# Fitting a nanobody to the helices and loops of a SCAI-like protein

A site made of helices and loops poses two chemical problems at once: a binder has to cover greasy side chains without leaving nearby polar groups buried and unpaired. This site, on Protein SCAI-like isoform X2 from Pentapetalae, mixed aromatic and aliphatic residues with amides, charges and exposed backbone.

Target sequence: MDFTLVLHGAERGEKAALLLSPLRPTFKGPSSADITQNGSQFTLFLTAPLLAFCQMVGFSLSDSDMEVLNSAESILSTAFSKWEVILCKSPSLDLVWAQVLSDPFLRRLIVRFIFCRAVLSAIWPLEGSDQYLPLCLPQLPNSLSPKSDVVQSCVSQLADHLKVSNYFHFEDS

Starting nanobody: EVQLVESGGGLVQTGDSLRLSCAASGSISNIQFMAWFRQAPGKQRELVARVKGDGSTEYADFAKVRFTISRDTAKQTVYLQMSSLRPEDTAVYYCAVFGNFRFYWGQGTQVTVSS

Co-folded model of the target and the binder:
């Protein structure tokens, strides 16, 4: 059973805007603990994306220089601001997403969702893995797909800055 | 607590074969993939191969022909069969598990290929 977060439309029967974190194939099959952990880790990416990333790779924030942390936050902030502009200017943006983006809180959730999807895509870069990435309904514009250069450059820069690039598969030039 | 135990490393000659094994123990309820990485002196750790929960496999370009990853379906154990070894394959080979949005690493096993 997938974890679902409803951003719009649940109460009034309007077209819904949803974020989903599907359960992923596992060696032993999913358990109730797996469902809970999937939801809480997905939610952590939406509420504290740097903390979620650092927990994923085992990077200790408490031992880090404040300059390292400030730079990591700046990498994310710069990328998220850029993605918001791209979303707002996209001619293919579904009307329900335009409504969601009018709320600053929901806007932040969307760019953090894009980040979460990109991070997981960099771990699973090969074809056939897209079905296990977090997804949204309706779809966001392809310009911010998890494999796009503008999105992947954020993950690559953050991973390089925190010296954890070797945990990911990036298309190096 | 998750523990990964690698074995099978050693000193071999160019052209030899070697089989690495990795057993995962402890409470990992949501293993999405198991993988082998390697790290040569002075280089960054790099993916060699991974096997996912659905049984599918993926390889780095350098490994596609000479290396095979497999798993024991009855155990949380993954293997790396390495053939036609070359001096450039000399590295510490690390077992990795990704699950519950986290990486877990073994301590590594040394593989040294003499010319």
């Amino acid at each position: 059973m997938d974890f679902t977060l409803v951003l719009h439309g649940a109460e009034r029967g309007e077209k819904a805007a949803l974020l989903l974190s599907p359960l992923r194939p596992t060696f032993k099959g999913p358990s109730s603990a797996d469902i809970t952990q999937n939801g809480s880790q997905f939610t952590l990416f939406l509420t504290a994306p740097l903390l979620a990333f650092c927990q994923m790779v085992g990077f200790s924030l408490s031992d880090s220089d404040m300059e390292v942390l400030n730079s990591a936050e700046s990498i994310l902030s710069t990328a998220f601001s850029k993605w918001e502009v791209i979303l707002c200017k996209s001619p293919s943006l579904d009307l329900v997403w335009a409504q969601v983006l009018s709320d600053p809180f929901l806007r932040r959730l969307i760019v953090r969702f894009i980040f979460c999807r990109a991070v997981l895509s960099a771990i699973w870069p090969l074809e056939g893995s897209d079905q296990y990435l977090p997804l949204c309904l309706p779809q966001l514009p392809n310009s911010l797909s998890p494999k796009s250069d503008v999105v992947q450059s954020c993950v690559s820069q953050l991973a390089d800055h925190l010296k954890v690039s070797n945990y990911f598969h990036f298309e190096d030039s | 607590e998750v523990q990964l135990v690698e074995s099978g490393g050693g000193l071999v000659q160019t052209g030899d074969s070697l089989r690495l094994s990795c057993a995962a123990s402890g409470s990992i309820s949501n293993i999405q993939f198991m993988a082998w990485f390697r790290q040569a002196p002075g280089k960054q750790r790099e993916l060699v191969a991974r096997v996912k929960g659905d049984g599918s496999t993926e390889y780095a370009d350098f490994a596609k022909v000479r290396f095979t990853i497999s798993r024991d379906t009855a155990k949380q154990t993954v293997y790396l069969q390495m053939s036609s070894l070359r001096p450039e394959d000399t590295a510490v080979y690390y077992c990795a598990v990704f699950g519950n949005f986290r990486f877990y690493w073994g301590q590594g096993t040394q593989v040294t290929v003499s010319s």

Every structure and outcome here was computationally predicted, not measured. Numbering runs sequentially along each chain rather than by an antibody scheme. Each variant was built on the best design so far, called the parent sequence, and its swaps were kept only if it ranked higher.

## 1. S29K/V51Y/N100F/F103V

Binder S29 hydrogen-bonded to target D34, V51 grazed target F27, and N100 rested on target Q37. Binder F103 paired backbones with the target's M56 and lay against its I123 and Y167.

The variant ranked worse. It could not be placed reliably, so contacts offered no explanation, though valine may have covered less surface than F103.

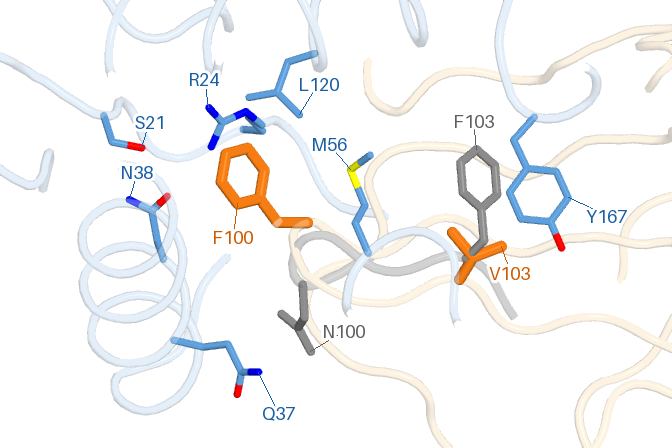
N100F/F103V laid onto the parent's pose near target Q37, M56 and Y167, with old side chains gray, new ones orange and target residues blue. In every panel, a dashed line is a polar contact in that particular model; the text follows the consensus of the predictions, so the two can differ.

## 2. I31Y/F98H/F103L

Binder I31 held target F27 through packing and a backbone hydrogen bond. The binder's F98 and F103 together covered target M56, L120, I123 and Y167.

This combination underperformed badly in silico and gave no trustworthy pose. Polar histidine plausibly suited that greasy patch poorly.

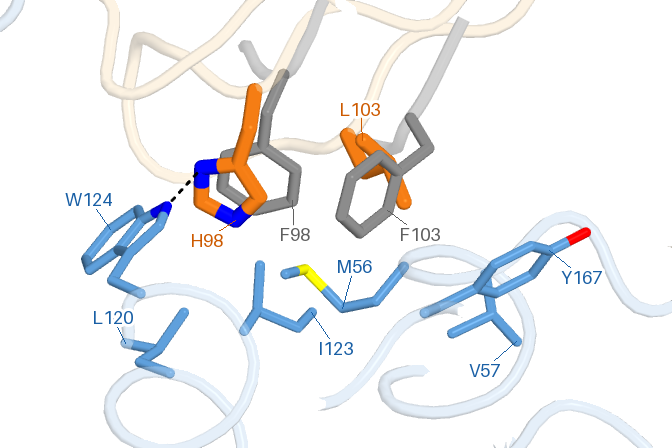
F98H/F103L near target M56, L120, I123 and Y167.

## 3. S29Y/R50W/R102L

All three original residues made hydrogen bonds: S29 to target D34, R50 to the backbone of target I123, and R102 to target Q55.

The design ranked far lower, its position uncertain. Large hydrophobic groups may have been hard to accommodate beside these polar partners.

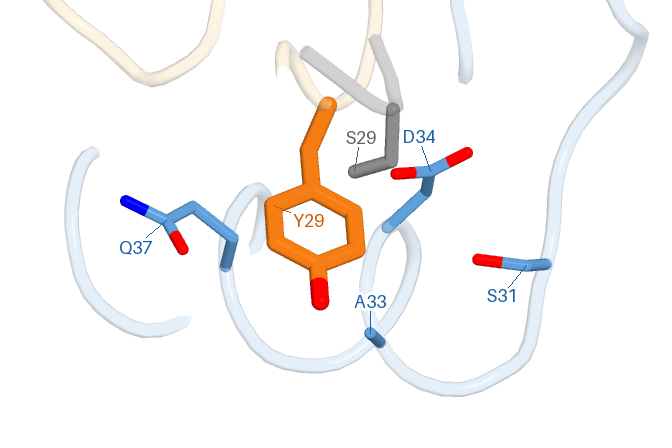
S29Y overlaid on the parent's pose near target S31 and D34.

## 4. F33W/R50P/G53F/D54A

Binder F33 and R50 both engaged target I123. Binder G53 skimmed the target's P25–F27 stretch, and D54 leaned on target P25.

The modelled interface deteriorated sharply, leaving no dependable pose. Proline could have distorted the strand entering CDR2, or tryptophan could have crowded its neighbours.

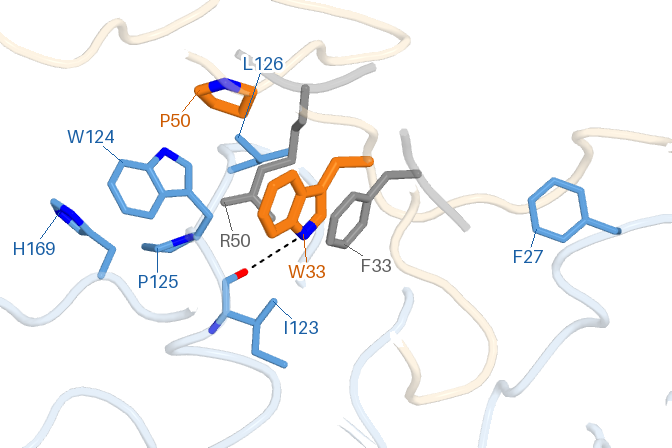
F33W/R50P near target I123, W124 and P125.

## 5. F33W/E58K/R102E/F103M

Binder F33 sat against target I123, E58 brushed target L126, and R102 hydrogen-bonded to target Q55. Binder F103 met the target's M56, I123 and Y167.

The result ranked far worse. Without a credible pose, the two charge reversals could not be disentangled from the two aromatic swaps.

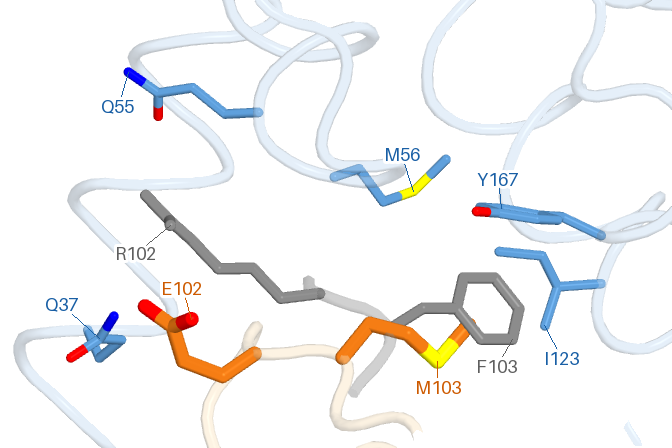
R102E/F103M overlaid on the parent's pose near target Q55, M56 and Y167.

## 6. I31Y/F98L/F101M

Binder I31 lay on target F27, and F98 covered target M56, L120 and I123. Binder F101 nestled among target Q41, F45 and L120.

This variant also ranked far lower, with no reliable placement. Like variant 2, it enlarged residue 31 and replaced F98, making both changes suspects.

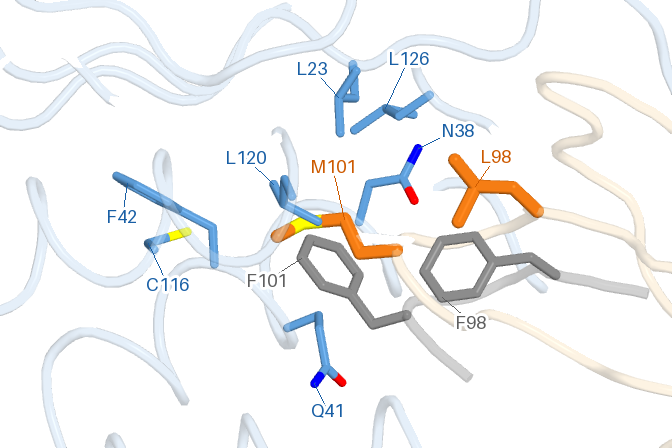
F98L/F101M near target Q41, F42, C116 and L120.

## 7. S29R/R50G/G53E/F98N

Binder S29 and R50 hydrogen-bonded to target D34 and I123, respectively. The binder's G53 lightly touched the loop around target T26, while F98 covered the patch around target L120.

The variant underperformed heavily in silico, and its pose was unresolved. Small, polar asparagine was probably a poor substitute for the F98 ring.

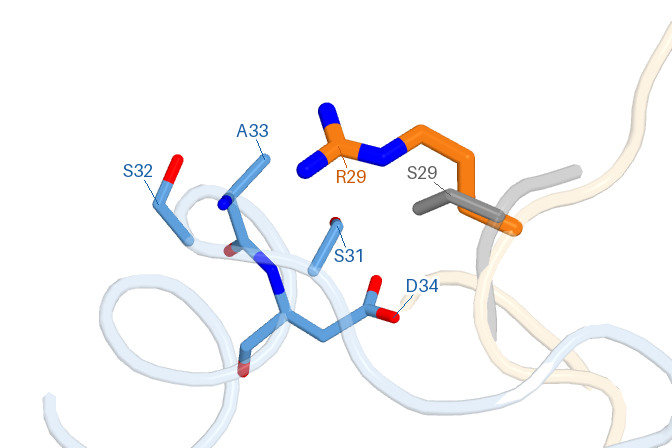
S29R overlaid on the parent's pose near target S32 and D34.

## 8. R50G/G53L/F101L

Binder R50 bonded to the backbone of target I123, G53 skirted target P25–F27, and F101 contacted target Q41, F45 and L120.

The ranking was essentially unchanged, so the parent sequence stayed. The new L53 pressed against target P25 and F27, and L101 traded target F45 for F42. The hydrogen bond from position 50 vanished, as did one from binder W105 to target Y167. Added packing may have offset those losses.

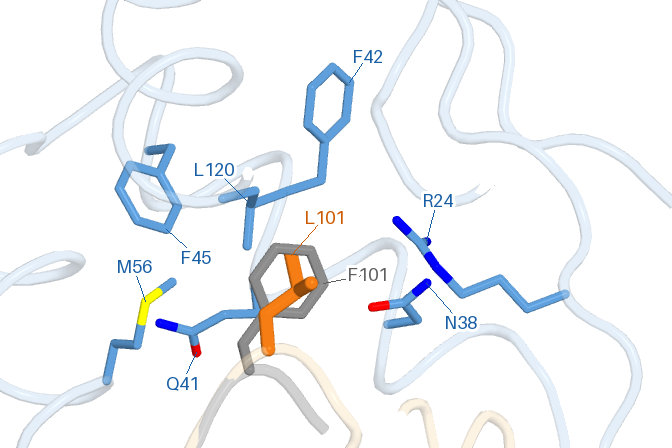
F101L among target Q41, F42, F45 and L120.

## 9. Q32L/K52R/F101M

Binder Q32 rested on target R24 and W124, while K52 hardly reached target F27 and W124. Binder F101 still occupied the pocket by target F45.

The modelled interface improved, and this became the parent sequence. In a shifted pose, M101 kept phenylalanine's partners and added target P22 and F42. R52 lay against target W124 and L126, whereas L32 made only glancing contact. Flexible methionine probably fitted the pocket more fully, and arginine's flat tip may have suited the tryptophan.

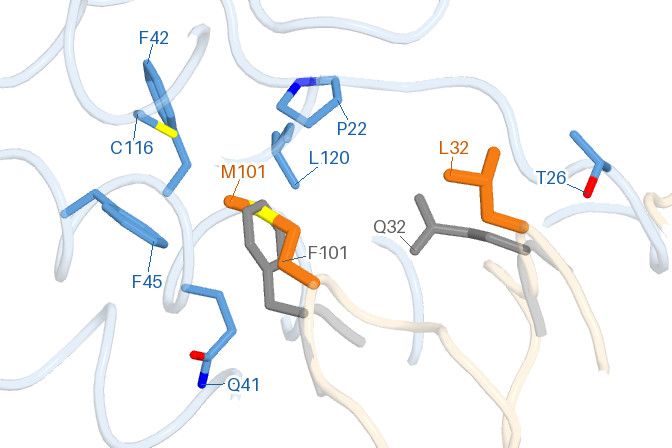
Q32L/F101M with target P22, Q41, F42, F45 and L120.

## 10. R52L/G53Q/M101L

Binder R52 contacted target W124 and L126, G53 grazed target F27, and M101 filled the pocket lined by target F42 and F45.

The variant ranked lower. L52 retained both partners and Q53 reached target P25, W124 and Y132, but L101 lost target F45. Branched leucine may have lacked methionine's reach, although the other swaps could have contributed.

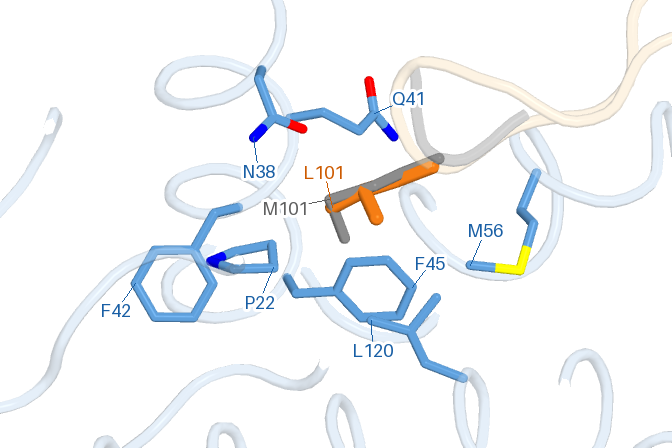
M101L among target P22, F42, F45 and L120.

## 11. I28V/I31V/E58S

Binder I28 had no consistent partner, I31 leaned on target F27, and E58 now hydrogen-bonded to target H169.

This design outperformed the parent sequence in silico and replaced it. V28 made a backbone hydrogen bond to target D34, V31 kept target F27, and S58 brushed target W124 and L126. Binder R52 also gained target Y132. Smaller side chains perhaps let the loops settle closer.

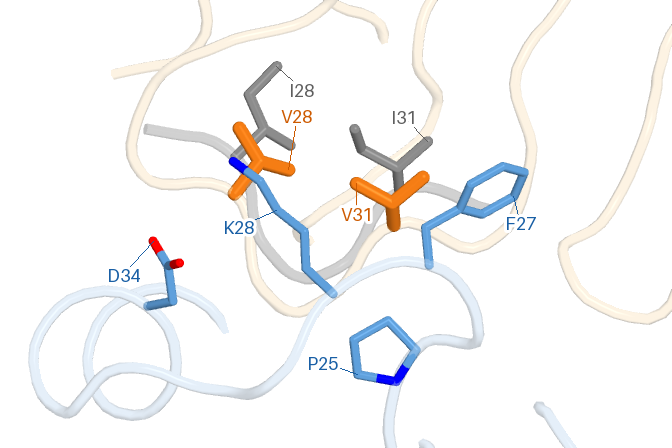
I28V/I31V near target F27, K28 and D34.

## 12. N30D/S56I/N100D

Binder N30 sat against target P25. The other two made only faint contact, S56 with target W124 and N100 with target Q37, N38 and Q41.

The modelled interface deteriorated, even though D30 formed a salt bridge with target R24 and I56 settled onto target W124. D100 just reached target Q41, and binder M101 lost target P22. The contacts did not clearly explain the decline, but stripping water from D30 may have cost more than its bridge returned.

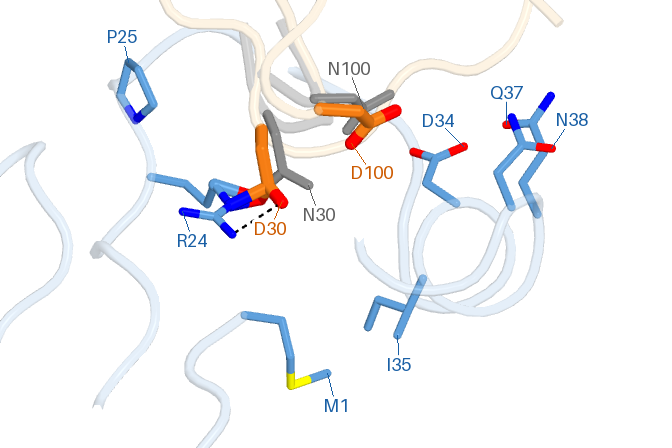
N30D/N100D near target R24, P25, Q37 and N38.

## 13. G26D/R52Y/F98M

Binder G26 lacked a steady contact, R52 lay against target W124 and Y132, and F98 covered target M56, L120 and I123.

The variant ranked far worse and could not be positioned with confidence. Losing the F98 ring was again a plausible cause, though not an isolated one.

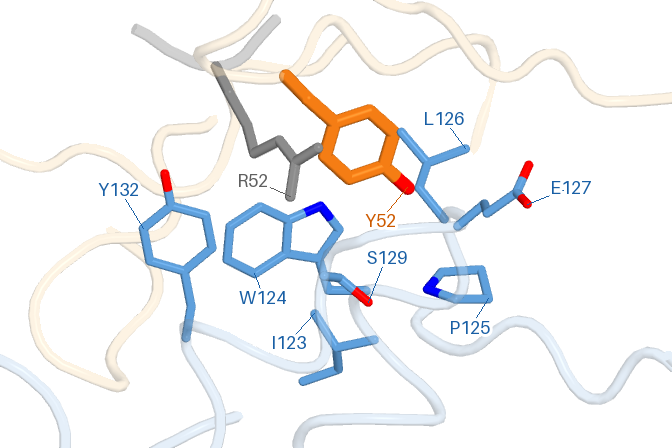
R52Y near target W124, L126 and Y132.

## 14. S27N/S29D/G53S

Binder S27 skimmed target S31 and D34, S29 rested on that same aspartate, and G53 made a backbone hydrogen bond to target T26.

These swaps underperformed by a wide margin in silico. N27 gained a hydrogen bond to target D34, but D29 put a negative charge beside it, and S53 lost the bond to target T26. Repulsion between the carboxylates seemed the likeliest problem.

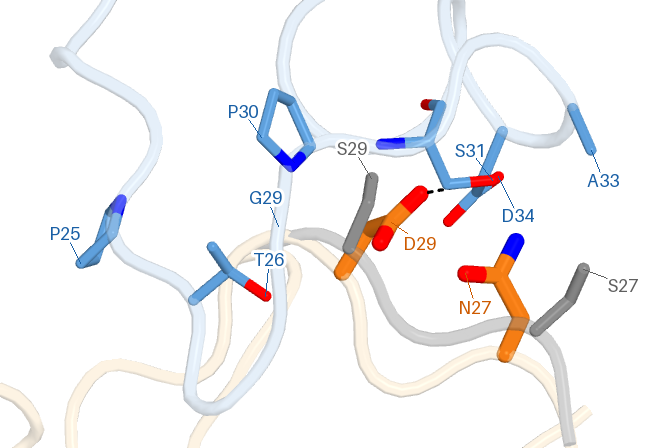
S27N/S29D near target S31 and D34.

## 15. N30D/L32A/F33L

Binder N30 touched target P25, L32 met target Y132, and F33 spanned target I123 and W124.

The design ranked much lower and yielded no convincing pose. Shrinking two hydrophobic side chains probably thinned the packing, and N30D may have added a penalty.

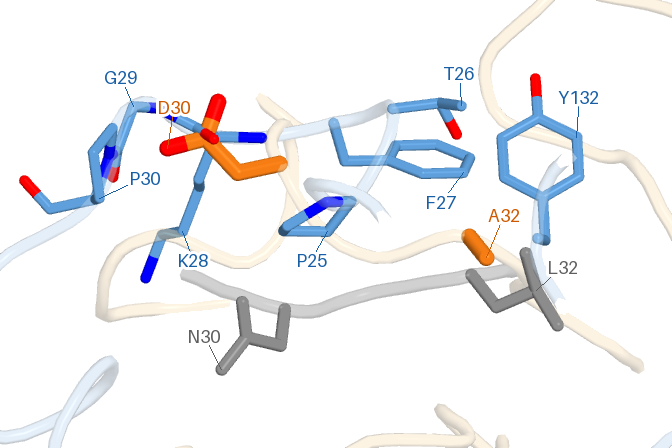
N30D/L32A overlaid on the parent's pose near target P25 and Y132.

## 16. M34L/G53L/S56I/N100D

Binder M34 contacted target F27, and G53 bonded to target T26. Binder S56 only grazed target W124, as N100 did target Q37, N38 and Q41.

The variant ranked higher, and its swaps were kept. L34 retained target F27, while L53, I56 and D100 packed against target P25, W124 and N38, respectively. Binder A24 and S27 gained target F27 and K28, and G26 paired backbones with target G29. Closer loop packing likely helped. S56I/N100D had also appeared in variant 12, which pointed toward N30D as the trouble there, without proving it.

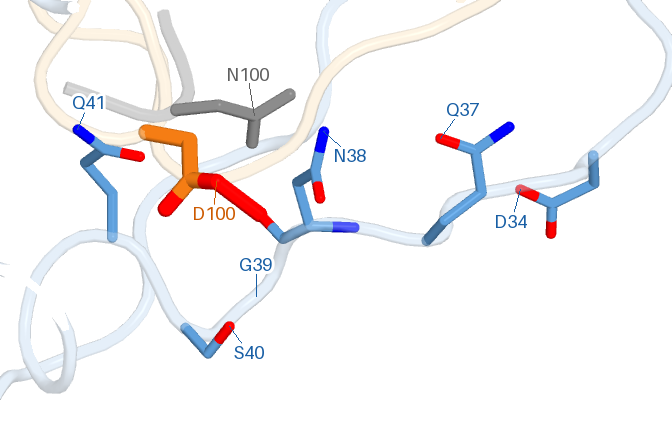
N100D near target Q37, N38 and Q41.

## What this target wants from a binder

Variant 16 was the overall best, ranking far above the start with a confidently predicted interface. It carried Q32L/K52R/F101M, I28V/I31V/E58S and M34L/G53L/S56I/N100D.

Final sequence: EVQLVESGGGLVQTGDSLRLSCAASGSVSNVLFLAWFRQAPGKQRELVARVRLDGITSYADFAKVRFTISRDTAKQTVYLQMSSLRPEDTAVYYCAVFGDMRFYWGQGTQVTVSS

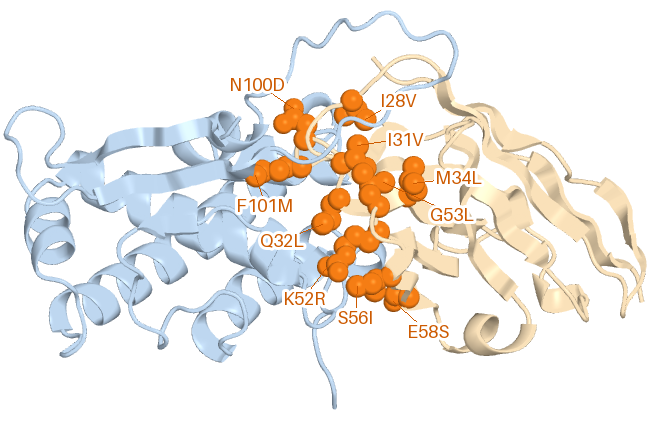
The final complex, with the target pale blue, the binder pale orange and side chains that differ from the start as orange spheres.

Because swaps always came in groups, preferences at single positions remained inferences. In CDR3, the predictions favored aromatic F98 and F103 over target M56, L120, I123 and Y167, with flexible M101 reaching toward target F42, F45 and C116.

Around target F27, they favored compact aliphatic residues at binder positions 28, 31 and 34, supported by backbone hydrogen bonds and by L53 on target P25. Target W124 was best surrounded by the binder's aromatic F33, long R50 and R52, and hydrophobic I56.

The predictions argued against an acid at binder position 29, beside target D34, and against aspartate at binder position 30 or tyrosine at 31. They also favored leaving the binder's S29, F33, F98, R102 and F103 alone, since every variant that replaced one of them ranked lower.